Mutating an antibody Fv against ferrous iron transport protein A

The target, ferrous iron transport protein A from Bacillota: MIPEEITMKSCIKRYATLDRDIHNGDGEGMGAGCRVQIISANNRGMTIQTEKCPCCHQFATISNVKRRDLTLIK

The starting heavy and light variable domains: VH: QVQLLQGGAGLLKPSETLSLTCAVYGGSSSGLSFSWIRQPPGKGLEWIGEINLIGITIYNPSLESRISISVDTSKNQVFLRVRFVTAADTAVYFCSGKQVGDITEPSVRIWGQGTMVTVSS VL: DIVMTQSPLSLPVTPGEPASISCRSSQSLLNKFGYNLLVWYLQKPGQAPHLLIYLVSKRHSGVPGRFSGSGSGTDFTLKISRVEVEDVGVYYCMQKLQRPYTFGQGTKLEIK

Modelled complex:
């Protein structure tokens, strides 16, 4: 999870791994362990974008992702 | 309400470069991903490609060597270029924008009105 | 590429009668999260396509209840329980499992 001492705004453009499977209302999703980039943040949560999936070669984007869903990559 | 307004119809000669513009009104282009879809007269739909929120593009392999999609956020505009056109590129071209879905809500997709492009011999 | 095959391609119908459109994919549309990534569009004459059904069976906002979708894997169906005159146009299924996204050939629904 992203620690509370780190602001969500400071996470923008950083990479993270998903701590769990997550998907949107369209059934599009990302698996736990996927590497993602945080592209924006607001008071509701973060918007993340997968890197190109090595299996299907696709991108997925999900908004309103929470701190508990992500572990930042150093 | 976000709307997409497409520019100009075109008549092109073979080998020319098709350039199309899709203008975003009622919102910011930076909050959307965009796709281009085309439809030859009297025929079905073909997905051309897309550009995501950070500018990464994915193209239909059938066109990949000849196309580019870009966004100019300062002008709130989305562009499609198709190089070296032939008669097979004659179609109505649609731009489409997608507001990113979240955990509880499906994505919202909006369409431009389409631009007819004719490639003559 | 995933090939999407629709039948029938032409569907003349009398208002008030039911209609059914089949869509078949060349491979399963089921993703690893258990969703079949299949959508239905309607393109009315002179208009851009608009979304009717997503995730096989979920109606988009504002879509009348007479529209329903069903199916799984490779076989999908769109049904209209009672056709109305405003339903005329071309219906497309589309897969969203993998790029390039692909459409069926279209089914032209018209009043006879």
């Amino acid at each position: 999870m992203i620690p509370e001492e780190i602001t969500m705004k400071s996470c923008i453009k950083r990479y993270a791994t998903l701590d769990r499977d997550i998907h949107n209302g369209d059934g599009e999703g990302m698996g736990a362990g996927c590497r993602v980039q945080i592209i924006s943040a607001n008071n509701r949560g973060m918007t993340i974008q997968t890197e190109k999936c090595p299996c299907c070669h696709q991108f997925a984007t999900i908004s309103n992702v929470k701190r508990r869903d992500l572990t930042l990559i150093k | 309400q976000v709307q997409l307004l497409q520019g100009g119809a075109g008549l092109l000669k073979p080998s020319e470069t098709l350039s199309l513009t899709c203008a975003v009104y009622g919102g910011s282009s930076s909050g959307l991903s965009f796709s281009w879809i085309r439809q030859p007269p009297g025929k079905g739909l073909e997905w051309i490609g897309e550009i995501n929120l950070i500018g990464i593009t994915i193209y239909n392999p059938s066109l990949e060597s000849r196309i580019s999609i870009s966004v100019d956020t300062s002008k709130n505009q989305v562009f499609l270029r198709v190089r070296f056109v032939t008669a097979a590129d004659t179609a109505v071209y649609f731009c489409s924008g997608k507001q990113v879905g979240d955990i509880t809500e499906p994505s919202v997709r909006i369409w431009g009105q389409g631009t007819m492009v004719t490639v003559s011999s | 590429d995933i090939v999407m095959t629709q039948s029938p391609l032409s569907l003349p119908v009398t208002p008030g009668e039911p209609a059914s459109i089949s869509c078949r994919s060349s491979q399963s549309l089921l993703n690893k999260f258990g969703y079949n990534l299949l959508v239905w569009y309607l393109q009315k004459p002179g208009q851009a396509p608009h979304l009717l059904i997503y995730l096989v069976s979920k109606r988009h906002s504002g879509v009348p209840g007479r529209f329903s979708g069903s199916g799984s894997g490779t076989d999908f169906t769109l049904k209209i329980s009672r056709v109305e005159v405003e339903d005329v146009g071309v219906y497309y299924c589309m897969q969203k499992l993998q790029r390039p996204y692909t459409f069926g050939q279209g089914t032209k629904l018209e009043i006879k």

The site is a surface of strands and loops. In the starting design, the light chain and heavy CDR-H3 meet the target segment from I22 to M30, which includes the acidic D26 and E28. CDR-H3 also runs along target T61 to N64, while CDR-H2 covers target I39, Q49 and F59. Antibody residues are marked heavy or light and numbered sequentially along each chain. All structures and binding changes here are computed, and none has been checked by experiment. Each mutant is built from the reference, the best design so far, and compared with it.

The first mutant, heavy I54V, shortens a side chain that rests against target I39. Computed binding is essentially unchanged, and the starting design remains the reference. Valine still reaches I39, so the extra methyl group of isoleucine seems to add little.

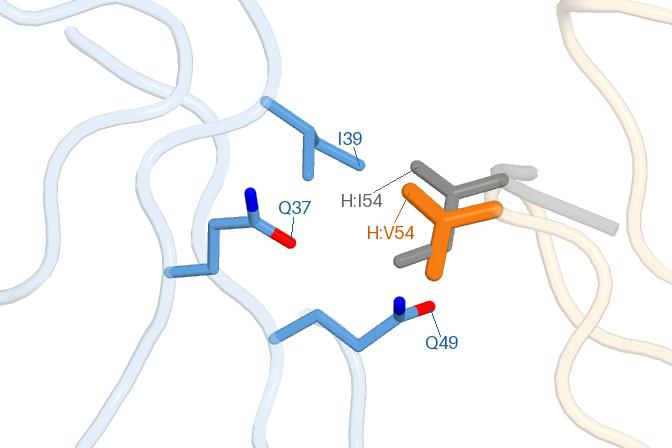
Heavy I54V near target Q37, I39 and Q49, with the old side chain in gray, the new one in orange and the target in blue. Each close-up shows one of several predicted models, with close polar atoms joined by dashes; some don't hold up in repeat predictions, and the text doesn't count them.

Light Y54R replaces a framework tyrosine that only grazes target G25 and D26. Computed binding goes up, and this mutant becomes the reference. The arginine donates a hydrogen bond to the backbone of G25. Its long, positively charged side chain probably suits a loop that offers backbone oxygens and a nearby aspartate.

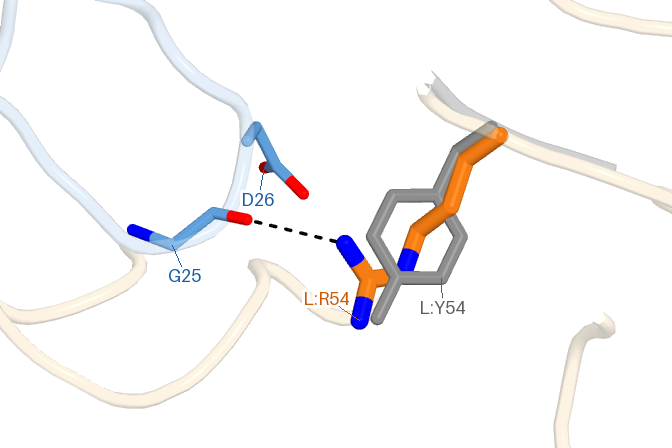
Light Y54R beside target G25 and D26.

The next mutant combines heavy L53R, at a leucine touching target I39, with light L55F, at a leucine touching target D26. It is a poorer predicted binder and is set aside. The phenylalanine spreads over G25 to G27, but the new arginine hardly reaches the target. Light R54 loses its hydrogen bond, and light K96 loses its salt bridge to target E28. Giving up the nonpolar contact with I39 or crowding the loop could each be responsible.

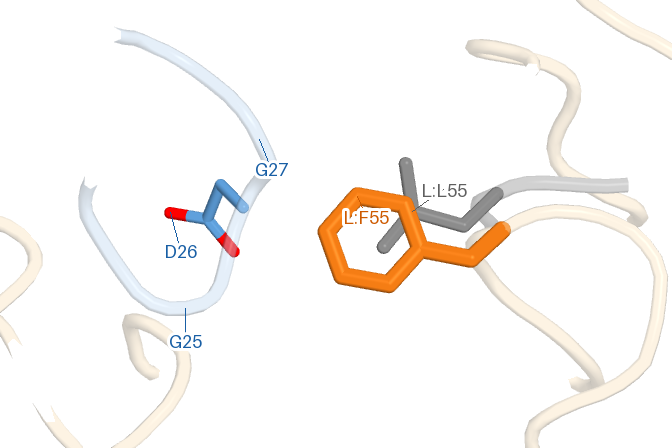
Light L55F with target G25, D26 and G27.

Heavy S107 hydrogen-bonds to target D26, and light Y35 lies against target H23 and G27. With heavy S107K and light Y35G together, computed binding goes down, so neither is kept. The lysine forms no salt bridge with D26 despite its charge, and the glycine makes no lasting contact. Both positions give up interactions, so the cost cannot be assigned to either alone.

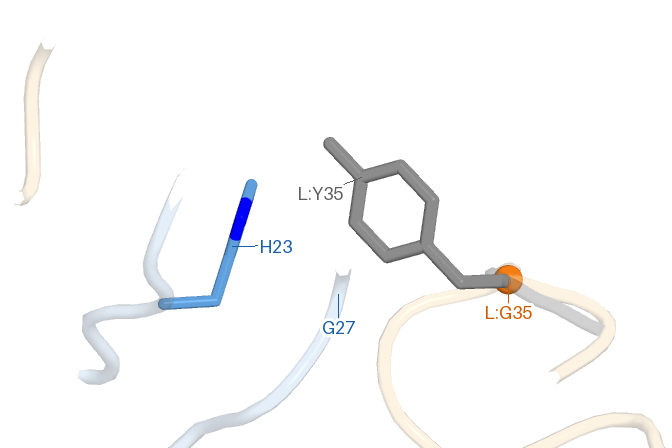
Light Y35G near target H23 and G27.

Heavy D102N removes the charge from a CDR-H3 residue that forms a salt bridge with target R44, touches S63 and N64, and bonds backbone to backbone with G25. Computed binding holds level, and the reference keeps D102. Asparagine retains these contacts except for the salt bridge, which therefore appears dispensable.

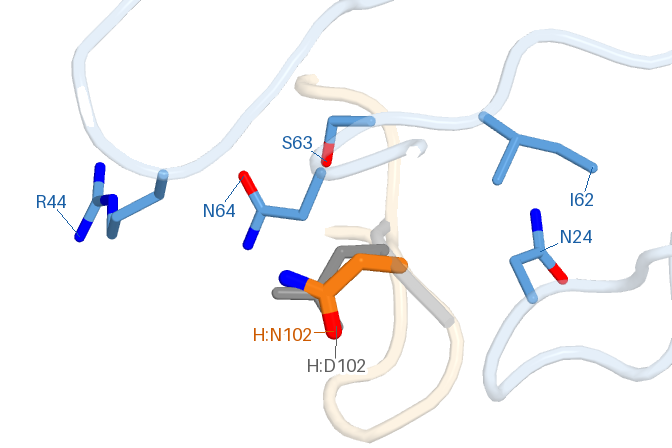
Heavy D102N among target N24, R44, I62, S63 and N64.

Heavy N52Y puts an aromatic ring in place of an asparagine next to target Q49. The mutant is about as good a predicted binder as the reference and is not adopted. The tyrosine touches both Q49 and F59, while heavy I54 loses contact with Q49. The larger residue seems to redistribute contacts without a net gain.

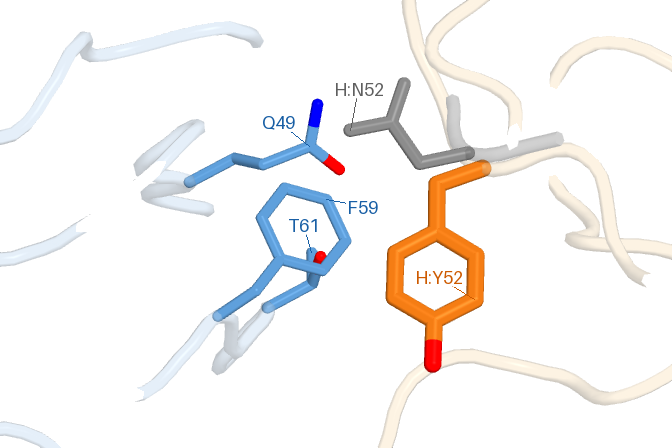
Heavy N52Y with target Q49, F59 and T61.

Heavy I56E and heavy I103E replace isoleucines that touch target E51 and I22, respectively. The result is a better predicted binder, and both mutations enter the reference. E103 stays against I22 and adds a salt bridge to target R20, whereas E56 only brushes Q49 and T50. Glutamate plausibly fits position 103 because its methylene groups can cover a nonpolar neighbor while its tip reaches a charge. The two mutations are not tested separately, however, so the credit belongs to the pair.

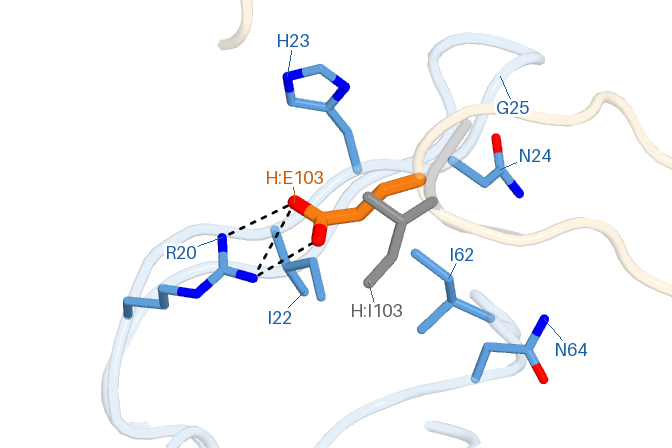
Heavy I103E near target R20, I22 to G25, I62 and N64.

Heavy G101Q and heavy D102P alter the stretch of CDR-H3 that hydrogen-bonds to target S63, N64 and G25 and pairs with R44. Computed binding scarcely moves, and the reference stands. Q101 keeps the backbone pairing with S63, while P102 retains only contact with N64. Proline has no amide hydrogen to donate, but heavy E105 takes over the backbone bond to G25, which may compensate.

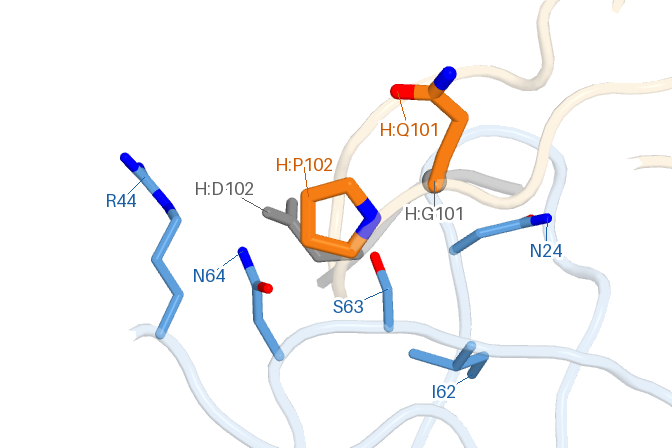
Heavy G101Q and D102P beside target N24, R44 and I62 to N64.

In CDR-H2, heavy N52 now touches target Q49 and F59, and heavy I54 touches I39 and Q49. The mutant with heavy N52D and I54Y shows no clear change in computed binding and is not carried forward. D52 hydrogen-bonds to Q49 and forms a salt bridge with target K52, and Y54 hydrogen-bonds to Q37. These polar gains may merely offset the lost contacts with I39 and F59, since polar groups must shed water in order to pair.

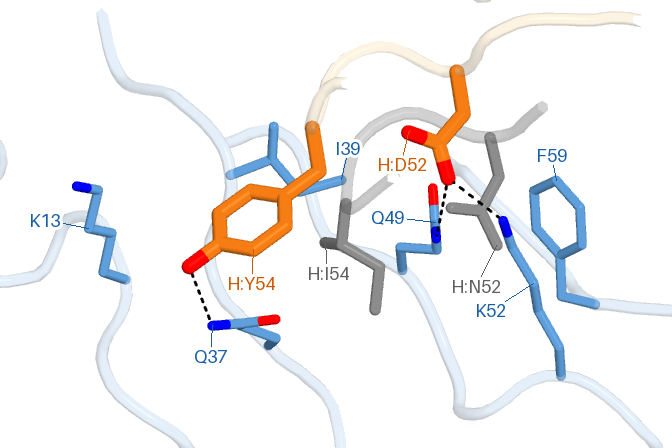
Heavy N52D and I54Y with target K13, Q37, I39, Q49, K52 and F59.

Heavy P106H changes a proline at the fringe of target G25 and D26, and the accompanying light L55H changes a leucine lying on D26 and G27. Computed binding stays about the same, leaving the reference as it is. H106 remains peripheral. H55 hydrogen-bonds to the backbone of G25 and D26, but light R54 loses its bond to G25, suggesting that one donor has simply replaced another.

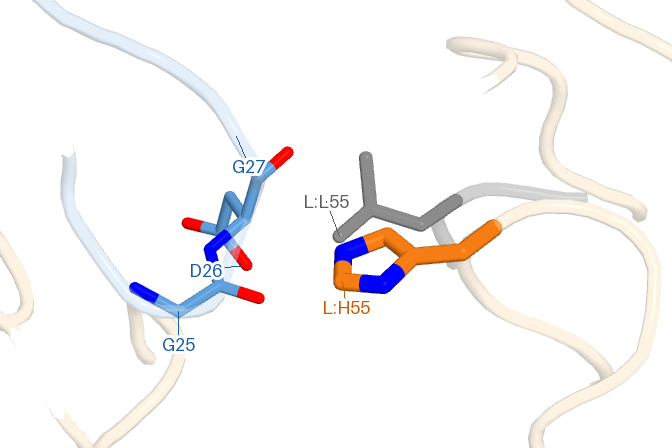
Light L55H beside target G25, D26 and G27.

Another mutant pairs heavy P106I, at the same peripheral proline, with light Y35V, at the tyrosine covering target H23 and G27. Computed binding goes down, and both are discarded. The isoleucine gains contact with G25, but the valine falls almost out of reach of H23 and G27. Both mutants that shrink Y35 are poorer predicted binders, which points to a role for the ring, although each carries a second mutation.

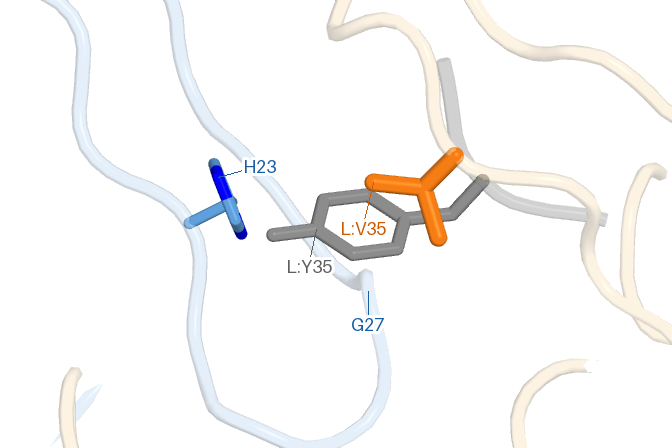
Light Y35V near target H23 and G27.

Heavy S107G removes the hydroxyl from a serine that bonds to target D26 through both side chain and backbone. Computed binding is little affected, and the reference retains serine. Glycine preserves the backbone bond, and heavy K98 gains a salt bridge to D26. The hydroxyl thus appears replaceable.

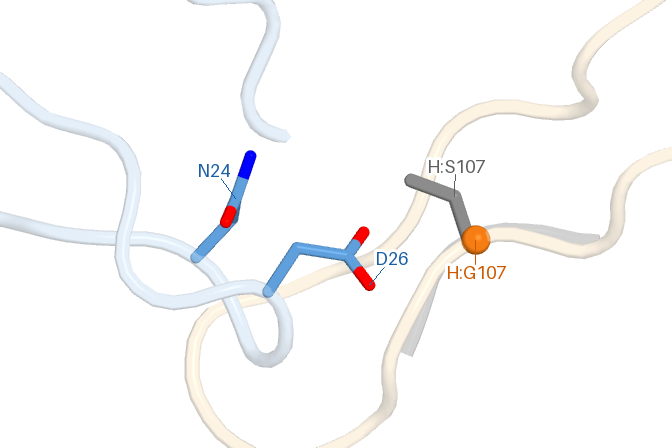
Heavy S107G with target N24 and D26.

Heavy D102N now returns in a reference that carries heavy E56 and E103. Here the aspartate bonds to target G25 and N64 and pairs with R44. This time computed binding goes up, and the mutant becomes the reference. Asparagine keeps the G25 backbone bond and still touches N64, while heavy V100 gains contact with target T47. The local contacts do not explain the gain, but removing a negative charge next to E103 may relieve repulsion within the loop. A mutation evidently has to be judged in its background.

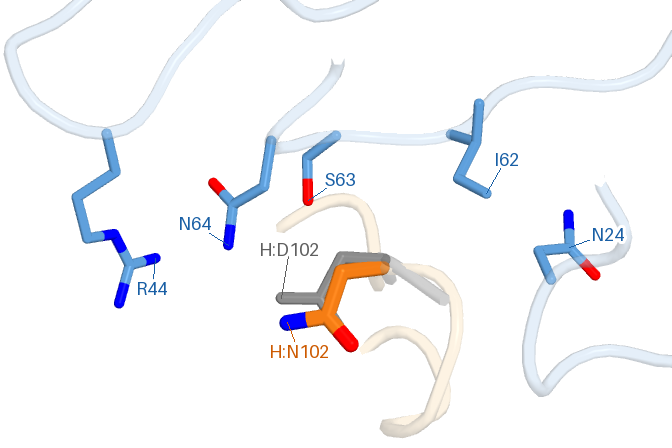
Heavy D102N in the E103 background, with target N24, R44 and I62 to N64.

Heavy N102H replaces that asparagine, with its contacts to target G25 and N64, and light Y35R replaces the tyrosine on target G27. This mutant is a far poorer predicted binder and is dropped. R35 hydrogen-bonds to target H23, but H102 loses the G25 bond and the antibody shifts on the target. Either mutation could drive the movement.

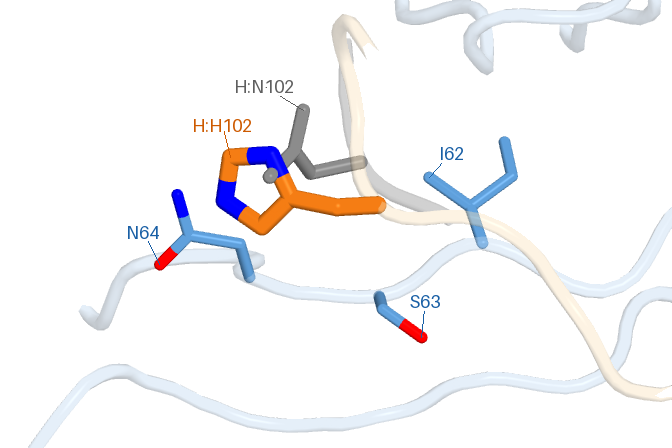
Heavy N102H next to target I62, S63 and N64.

Heavy N102Y changes the same asparagine, together with heavy E105S at a glutamate that just skims target G25. Computed binding goes down sharply, and the reference is retained. The pose shifts again, the tyrosine loses the G25 bond and makes only glancing contacts, and heavy V100 leaves target T47 and I62. A ring may be too bulky at position 102, though E105S could contribute.

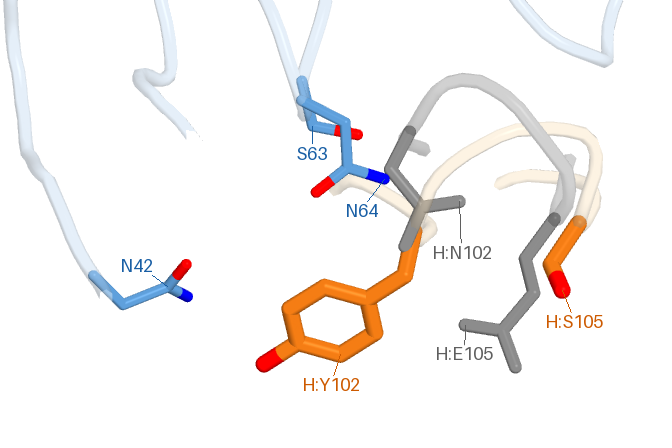
Heavy N102Y and E105S near target N42, S63 and N64, with the old binder laid onto the new pose.

Heavy N102E changes only the residue that meets target G25 and N64. Computed binding goes down by a wide margin, so N102 stays. Glutamate restores the R44 salt bridge, yet the G25 bond disappears, as does the contact of heavy V100 with T47. Aspartate has the same charge and is much better tolerated, so length is the likelier problem. The position seems to need a compact residue that lets CDR-H3 stay paired with G25.

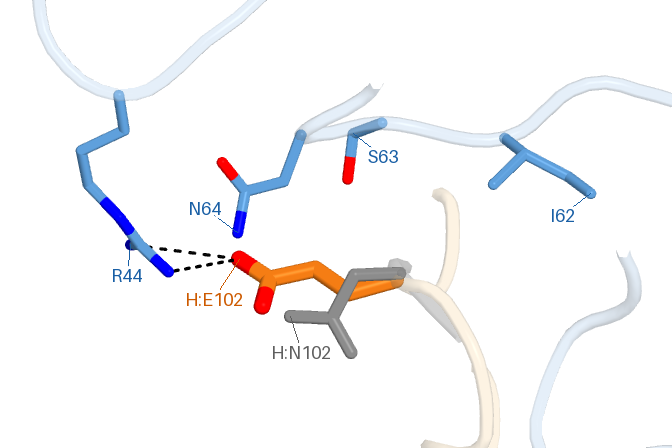
Heavy N102E with target R44, I62, S63 and N64.

Light R54K exchanges the arginine bonded to the backbone of target G25 for another basic residue. Computed binding is comparable, and the reference keeps arginine. Lysine forms a salt bridge with D26 instead, suggesting that either positive side chain can serve this loop.

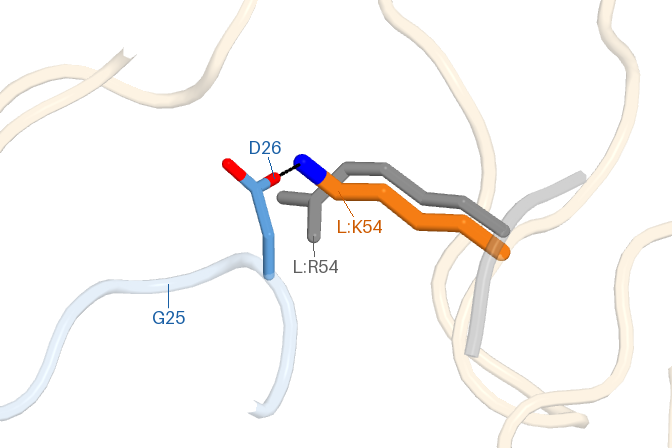
Light R54K beside target G25 and D26.

The best design overall carries light Y54R and heavy I56E, D102N and I103E. It is a far better predicted binder than the starting design, although its modelled interface is only moderately certain.

Its sequences are: VH: QVQLLQGGAGLLKPSETLSLTCAVYGGSSSGLSFSWIRQPPGKGLEWIGEINLIGETIYNPSLESRISISVDTSKNQVFLRVRFVTAADTAVYFCSGKQVGNETEPSVRIWGQGTMVTVSS VL: DIVMTQSPLSLPVTPGEPASISCRSSQSLLNKFGYNLLVWYLQKPGQAPHLLIRLVSKRHSGVPGRFSGSGSGTDFTLKISRVEVEDVGVYYCMQKLQRPYTFGQGTKLEIK

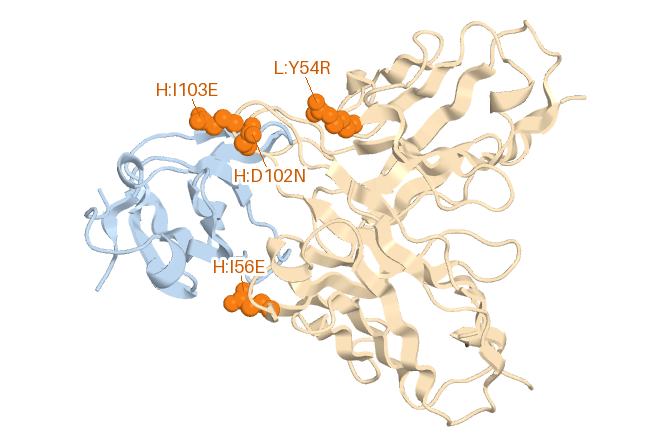
The final complex, with the target in pale blue, the binder in pale orange and the side chains that differ from the start as orange spheres.

For this target, the predictions favor a binder that holds the G25 to G27 loop from both chains. They favor arginine or lysine at light 54, a backbone bond from heavy 107 to D26 and, less certainly, the ring of light Y35 over G27. In CDR-H3, heavy V100 covers target T47, T61 and I62, and heavy 101 pairs with the backbone of S63. Heavy 102 does best as a compact, neutral asparagine, beside a glutamate at 103 that reaches target I22 and R20. In CDR-H2, aliphatic side chains at heavy 53 and 54 cover I39, and new polar bonds nearby bring no predicted gain.

The changes to avoid are glutamate at heavy 102 and, on the evidence of double mutants, a histidine or tyrosine there, replacement of light Y35, and heavy L53R combined with light L55F. A new salt bridge is not enough to raise computed binding, particularly when it comes at the expense of the backbone pairing with G25.